User: What surface does this antibody Fv cover on its target, a protein adenylyltransferase or one domain of it?

Target: MEMNKNNFKFKKTEIGLIPEDWEVVKYIKVLKKLKPILEREFKVSKIGLFGSVVRNEQSQDSDIDIIVEFSEPIGLKFVELAEFLEKKLGRKVDLVSSKGISPYIKPYIEKEVIYI

Starting Fv: VH: EVQLVQSGAEVKKPGSSVKVSCKASGGTSRNYFNNWVRQAPGQGLEWMGGIVPLIRLINYAQKFQGRVTITADESTSTAYMELSSLRSEDTAVYFCARASITGSLRFPIWGQGTMVTVSS VL: QSVLTQPPSASGTPGLRVTISCSGSSSNIGGNGVNWYQHLPGTAPKLLIHSNNNRASGVPDRFSGSKSGTSASLAISGLQSEDEADYYCAAVDSSTGSIVFGGGTKLTVL

Predicted complex (target, then binder):
């Protein structure tokens, strides 16, 4: 049995290859499975991971930083979405709407984001 | 409700360095853009650079590139600005200012300022 | 030599209106929102206006802003003695990725 820590396998993402043993890979897998629910129940058209988790720099207490786009406005369900994601990912989520990001900052987020 | 409290005034000799701190209170979000703006006597406001810890973004004004280092310690909610190779022209009040990473870029929150005097 | 150009001084009469101009270029004011700051000596700057014409929280409605092309203007109506201060316009400059300020306008209330 090969241990995942010593596995040289990589996962292709929009920002390049990442090692399969990185914590972010499990979040990608969970979010991919949730995509139909996110689209149907929360009107999510696009969802991505960014921040310390995509750089493998997270601590035990780090939030998972998530950027989302919606097909239509969802109002107060934004809070419900964050709570739903926290339950499914088993960790605090810092949820950010793509439309709400400062135009000055957004290009820098886009350089590291892993869209699902 | 968020307040930025800066370190105290400093007197420095030419050729030395200064490190100014800026501690945020009343806020817990690491989603901020912390900026440094200075004002030399008789001069206007001058942006030096800023940091977004969330995405490791650090931008420096070209004038200060190579002399300024901006860092942040998220565990203490404190940002730092270090200016090296000080000259008499660097005598100024140094402000930190915070912007949200959401909405339009603007500085609604400022520290009280730190006077740095560079003299022999 | 600030990137944004403001008159170095302006004066106004209590109760009347004064305007302060700010001139830039297509890479800053032309493409980005303009902010205005009030700076009283010995204090921190205070945000008055953001995104060209939106008042910041707690700013009286006698302060207003506008933008046309590569120029912006701050207007103060019902001028009060406490409005005597330095005023700075600011914007992102997309060509440098920097935040640029005007040279400041010293407003005197006579």
């Amino acid at each position: 049995m090969e241990m995942n820590k010593n596995n040289f396998k990589f996962k292709k993402t929009e920002i390049g290859l990442i090692p399969e043993d990185w914590e972010v890979v499990k979040y990608i897998k969970v979010l991919k499975k949730l995509k139909p629910i996110l689209e149907r129940e929360f009107k999510v058209s696009k969802i991505g991971l960014f921040g310390s988790v995509v750089r493998n720099e997270q601590s035990q207490d780090s939030d998972i930083d998530i950027i989302v786009e919606f097909s239509e406005p969802i109002g107060l369900k934004f809070v419900e979405l964050a709570e739903f994601l926290e339950k499914k990912l088993g960790r605090k989520v810092d949820l950010v709407s793509s439309k709400g990001i400062s135009p000055y900052i957004k290009p820098y987020i886009e350089k590291e984001v892993i869209y699902i | 409700e968020v307040q930025l409290v800066q370190s105290g005034a400093e007197v420095k000799k030419p050729g030395s360095s200064v490190k100014v701190s800026c501690k945020a209170s009343g806020g817990t979000s690491r989603n901020y853009f912390n900026n440094w703006v200075r004002q030399a006597p008789g001069q206007g406001l001058e942006w030096m650079g800023g940091i977004v810890p969330l995405i490791r973004l650090i931008n420096y004004a070209q004038k200060f590139q190579g002399r300024v280092t901006i860092t942040a310690d998220e565990s203490t909610s404190t940002a730092y600005m270090e200016l090296s190779s000080l000259r008499s022209e660097d005598t100024a009040v140094y402000f930190c200012a915070r912007a949200s990473i959401t909405g339009s870029l603007r500085f609604p929150i400022w520290g009280q300022g730190t006077m740095v005097t560079v003299s022999s | 030599q600030s990137v944004l150009t403001q008159p170095p001084s302006a004066s106004g009469t209590p109760g009347l209106r004064v305007t302060i101009s700010c001139s830039g270029s297509s890479s800053n004011i032309g493409g980005n929102g303009v902010n205005w700051y009030q700076h009283l000596p010995g204090t921190a700057p205070k945000l008055l206006i953001h995104s060209n014409n939106n008042r910041a929280s707690g700013v009286p409605d006698r302060f207003s802003g506008s933008k046309s092309g590569t120029s912006a203007s701050l207007a103060i109506s019902g001028l009060q003695s406490e409005d005597e201060a330095d005023y700075y316009c600011a914007a992102v400059d997309s060509s440098t990725g920097s935040i640029v300020f005007g040279g400041g306008t010293k407003l005197t209330v006579l």

Reply: It covers a hydrophobic patch of target F50, I105, Y108 and I109, the acidic strand residues D65 and D94, and a loop running from G100 to Y104. Every structure and effect on binding here comes from computation rather than experiment. HC and LC mark the binder's heavy and light chains, each numbered sequentially, and the reference is the best design so far.

User: What happens with HC L54V and HC S104D together?

Reply: HC L54, in CDR-H2, rests against target F50 and D65, and its backbone hydrogen-bonds to target R55. HC S104, in CDR-H3, has no lasting contact. The mutant is a better predicted binder and becomes the reference. HC V54 keeps the same partners, HC D104 stays free of the target, and HC N31 gains a hydrogen bond to target D65. The smaller valine may let neighboring loops settle closer, but neither swap can be credited alone.

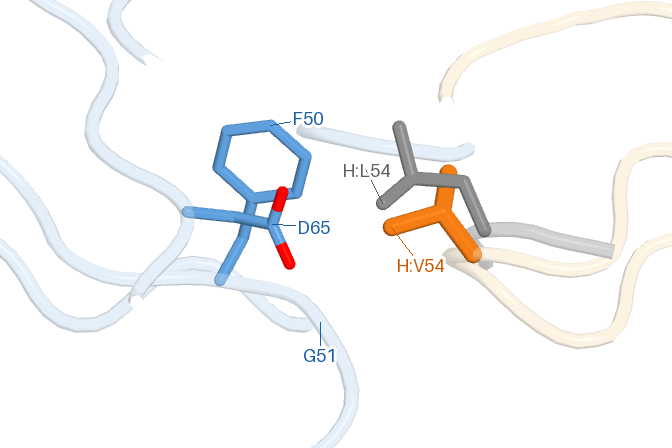
HC L54V beside target F50, G51 and D65, with the old side chain gray, the new one orange and target residues blue. Each close-up shows one of several predicted models, with close polar atoms joined by dashes; the text goes by what most predictions agree on, which may be fewer bonds.

User: What about HC G103T?

Reply: HC G103, in CDR-H3, makes a backbone-to-backbone hydrogen bond with target G100. The swap is predicted to weaken binding. Threonine loses that bond and only grazes target G100 and S102, while HC F33 loses contact with target I105. A branched side chain probably disfavors the loop shape that glycine allows.

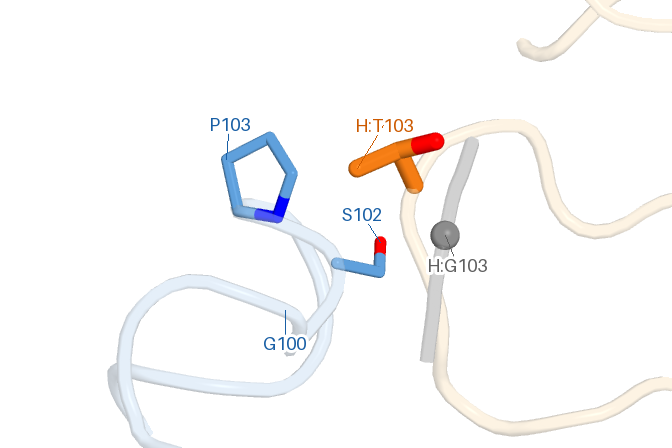
HC G103T with target G100, S102 and P103.

User: And HC G103Q, replacing that same partner of target G100?

Reply: This mutant comes out behind in the prediction. Glutamine holds no consistent contact, and the backbone bond is again missing. Since a flexible side chain also loses it, the position likely depends on glycine's small size or backbone freedom.

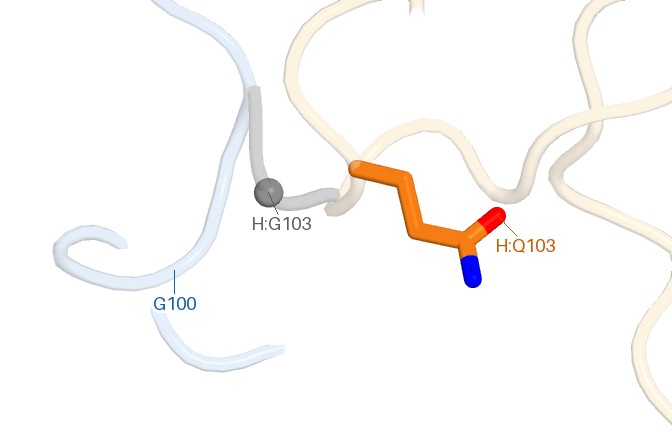
HC G103Q near target G100.

User: How does HC N31K with HC I101S fare?

Reply: HC N31, in CDR-H1, hydrogen-bonds to target D65 and D94. HC I101, in CDR-H3, lies against target I105 and pairs its backbone with that of target S102. The mutant is a far poorer predicted binder. It cannot be placed reliably on the target, so its contacts are unknown. Lysine might seem suited to the aspartates, while serine gives up hydrophobic surface, but this pair cannot separate their effects.

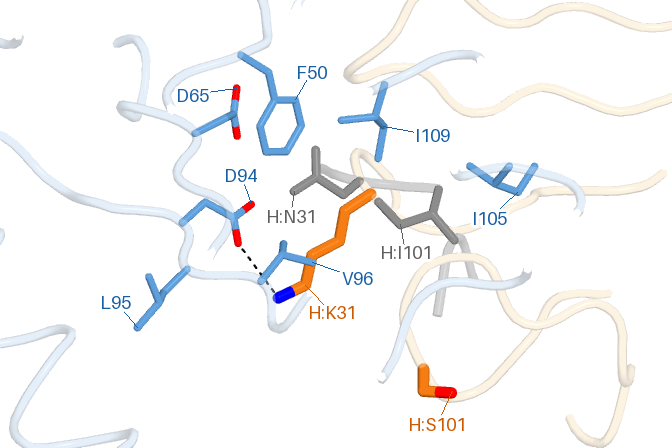
HC N31K and HC I101S with target F50, D65, D94, V96, I105 and I109.

User: What does HC I101N do by itself?

Reply: It replaces the isoleucine lying on target I105, and is predicted to weaken binding greatly. No dependable bound arrangement emerges. Asparagine is similar in size but polar, which suggests that hydrophobic contact matters here. Losing isoleucine could therefore explain the previous mutant too, although that says nothing about whether lysine is tolerated.

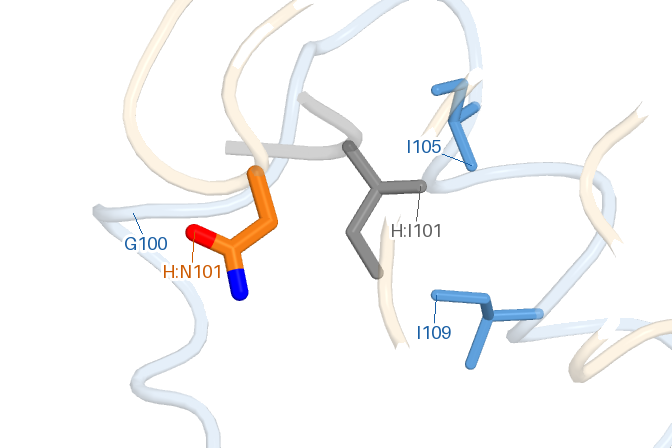
HC I101N with target G100, I105 and I109.

User: And next door, HC T102V?

Reply: HC T102 sits against target G100. The mutant comes out about level in the prediction, so the reference stays. Valine lightly brushes target V96, G100, I101 and S102. It has nearly the shape of threonine, so the hydroxyl appears dispensable.

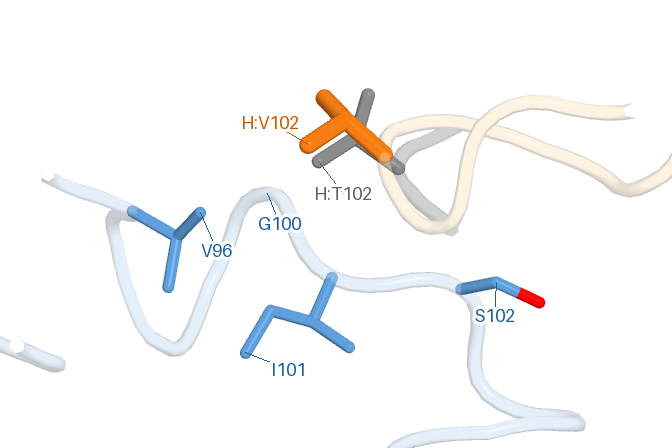
HC T102V with target V96, G100, I101 and S102.

User: What about HC I101E?

Reply: The reference still has isoleucine there, touching target I105 and backbone-bonded to target S102. Glutamate comes out far behind in the prediction, with no trustworthy placement. Burying a charge against a hydrophobic surface is costly, and the serine, asparagine and glutamate mutants all fit a need for a nonpolar side chain.

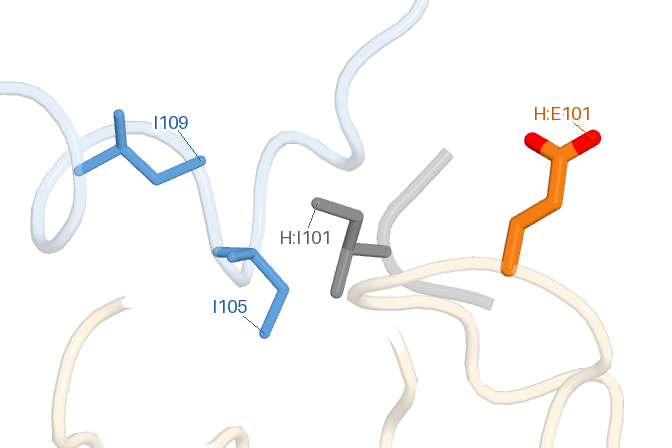
HC I101E, laid onto the earlier design's pose, with target I105 and I109.

User: On the light chain, what does LC G97I do?

Reply: LC G97, in CDR-L3, hydrogen-bonds through its backbone to target Y104. The swap is predicted to strengthen binding and joins the reference. Isoleucine keeps the bond and adds side-chain contact with the tyrosine. Elsewhere, HC N31 now touches target V96, and HC F33 comes away from target I105. Covering more of the aromatic ring plausibly helps, though those other shifts may contribute.

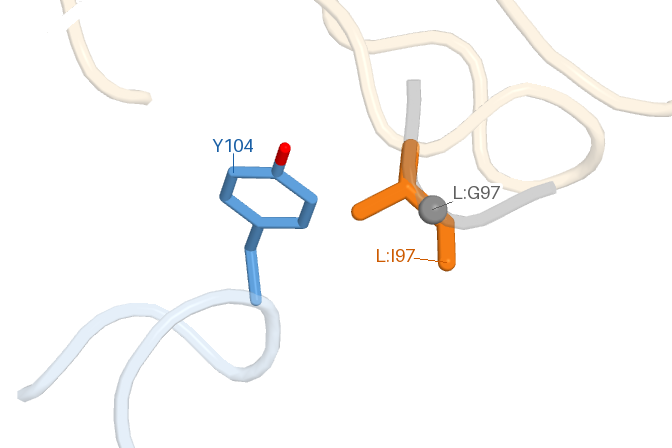
LC G97I beside target Y104.

User: How about HC N34L?

Reply: HC N34, in CDR-H1, makes no regular contact with the target. Predicted binding is essentially unchanged, and the swap is not kept. Leucine finds no partner either, probably because the position lies outside the interface.

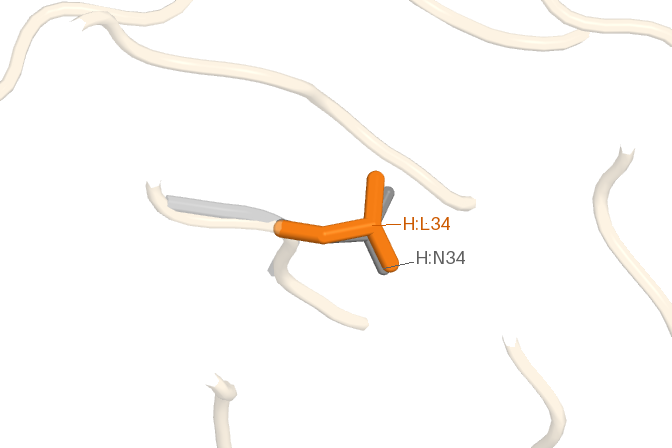
HC N34L, with no target residue close enough to draw.

User: What happens with HC N31Q?

Reply: HC N31 currently hydrogen-bonds to target D65 and D94 and touches V96. The mutant comes out ahead in the prediction and is the new reference. Glutamine keeps the bond to target D65, bonds to the backbone of D94, and lies against both D94 and V96. Its extra methylene seems to give the same amide chemistry more reach and more contact surface.

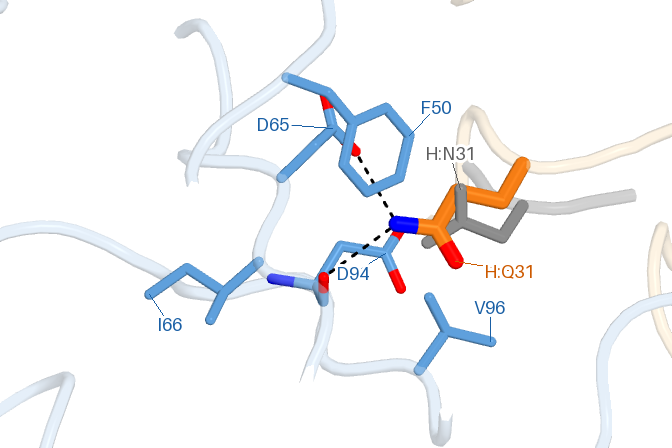
HC N31Q among target F50, D65, I66, D94 and V96.

User: And HC S29F, in the same loop?

Reply: HC S29 hydrogen-bonds to target D94 in this reference. The mutant is a poorer predicted binder. Phenylalanine has no hydroxyl for that bond and finds no stable contact. HC R30 trades its backbone bond to target D94 for a salt bridge, and HC Q31 loses its packing against target D94 and V96. The bulky ring may unsettle how CDR-H1 sits.

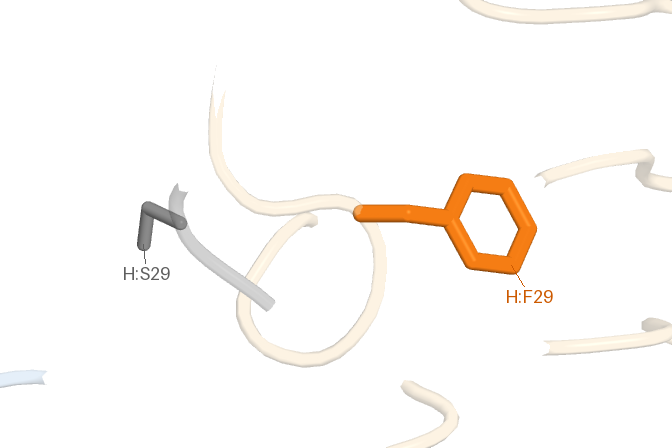
HC S29F, with the old binder laid onto the new pose and no target residue near enough to draw.

User: What about HC I55K together with LC I97W?

Reply: HC I55, in CDR-H2, nestles among target F50, Y108, I109 and E112. LC I97 no longer has a persistent contact in the current reference. Together the swaps are predicted to weaken binding sharply, leaving the binder's position uncertain. Putting lysine into a mostly hydrophobic pocket is the likelier cause, but the large tryptophan could also interfere, and neither swap is seen alone.

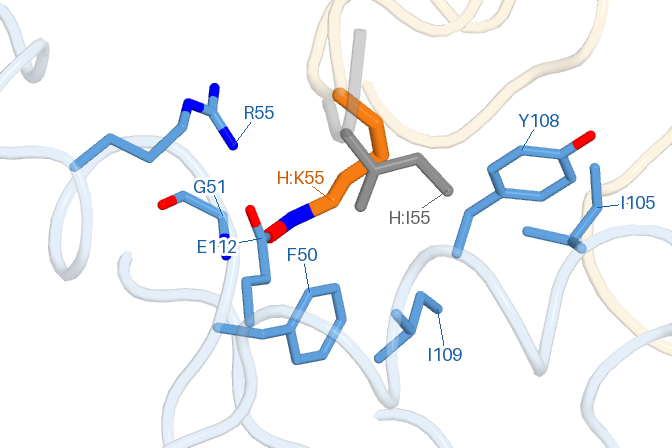
HC I55K with target F50, I105, Y108, I109 and E112.

User: How does LC N32D compare?

Reply: LC N32, in CDR-L1, both hydrogen-bonds to target Y104 and leans on it. The mutant is about as good a predicted binder, and the reference is unchanged. Aspartate preserves both contacts, presumably because it has a similar shape and can also accept a hydrogen bond.

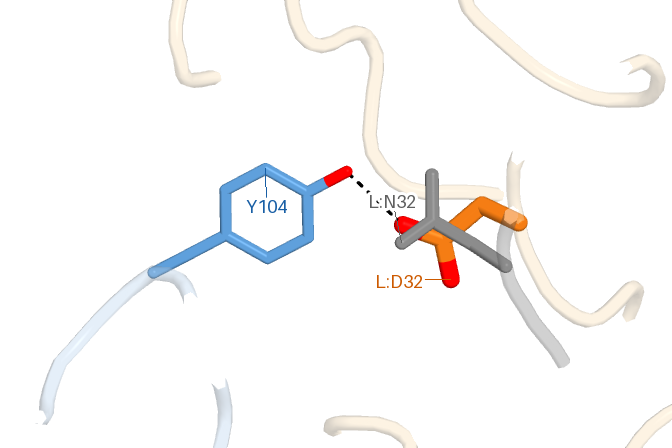
LC N32D beside target Y104.

User: What does HC R30D do?

Reply: HC R30 forms a salt bridge with target D65, hydrogen-bonds to the backbone of target D63, and uses its own backbone to bond to target D94. The prediction hardly moves, so arginine stays. Aspartate loses those bonds and puts a negative charge near target D65 and D94. That looks unfavorable, and the contacts do not explain why it is tolerated.

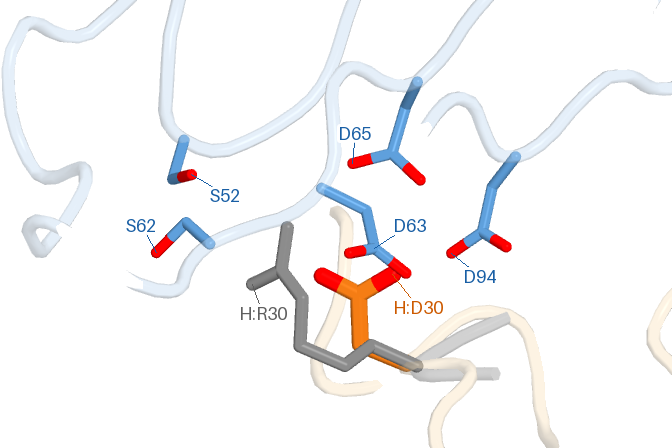
HC R30D with target S52, S62, D63, D65 and D94.

User: And HC T102D?

Reply: HC T102 still rests on target G100. This mutant comes out behind in the prediction. Aspartate touches the same residue, so the contacts alone give no reason. Because valine is tolerated here, the cost may lie in partly shielding a charge from water.

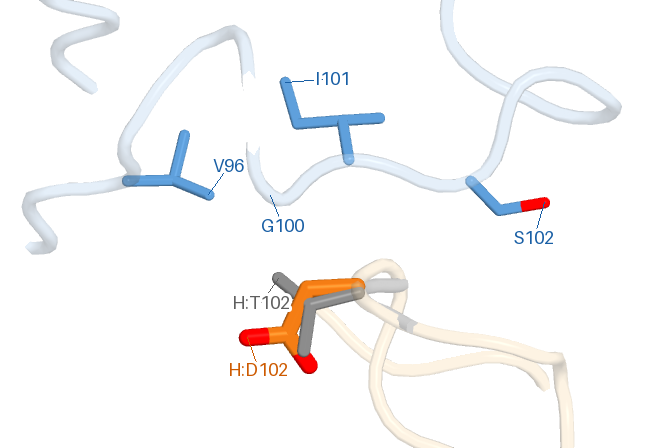
HC T102D with target V96, G100, I101 and S102.

User: What about HC I58L?

Reply: HC I58, in CDR-H2, has no sustained contact with the target. The swap is predicted to leave binding about the same and is not carried forward. Leucine is likewise unengaged, so this conservative change probably leaves the interface alone.

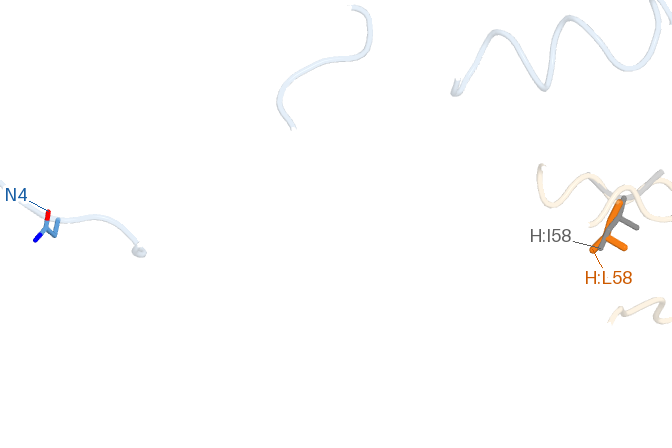
HC I58L with target N4.

User: Which design is best overall?

Reply: The reference carrying HC N31Q, HC L54V, HC S104D and LC G97I. It is a far better predicted binder than the start, and its interface is modelled with confidence.

Final Fv: VH: EVQLVQSGAEVKKPGSSVKVSCKASGGTSRQYFNNWVRQAPGQGLEWMGGIVPVIRLINYAQKFQGRVTITADESTSTAYMELSSLRSEDTAVYFCARASITGDLRFPIWGQGTMVTVSS VL: QSVLTQPPSASGTPGLRVTISCSGSSSNIGGNGVNWYQHLPGTAPKLLIHSNNNRASGVPDRFSGSKSGTSASLAISGLQSEDEADYYCAAVDSSTISIVFGGGTKLTVL

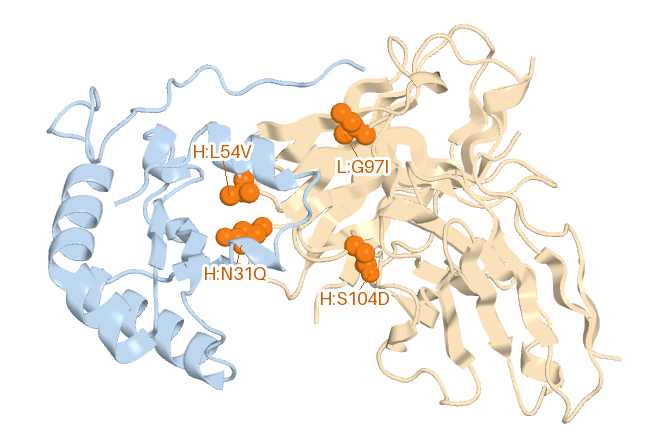
The whole final complex, with the target pale blue, the binder pale orange and side chains that differ from the start as orange spheres.

User: So what does this target want from a binder?

Reply: The predictions favor nonpolar side chains over its hydrophobic patch: HC I101 on target I105, HC I55 among target F50, Y108 and I109, and HC V54 and L57 alongside. The evidence is clearest for HC I101, since HC positions 54 and 55 change only in paired swaps. Along target G100 to S102, they favor backbone pairing, with glycine at HC 103 and a small, uncharged threonine or valine at HC 102.

At target D65 and D94, they favor neutral hydrogen-bonding groups, namely serine at HC 29 and glutamine at HC 31, while the charge at HC 30 matters less than its contacts suggest. Target Y104 is held by LC N32, V92 and S94, with aspartate also acceptable at LC 32. Isoleucine is favored over glycine at LC 97, although its contact does not persist in the final model.

The swaps to avoid, by these predictions, are polar or charged residues at HC 101, threonine or glutamine at HC 103, aspartate at HC 102, a bulky ring at HC 29 and, less certainly, lysine at HC 55.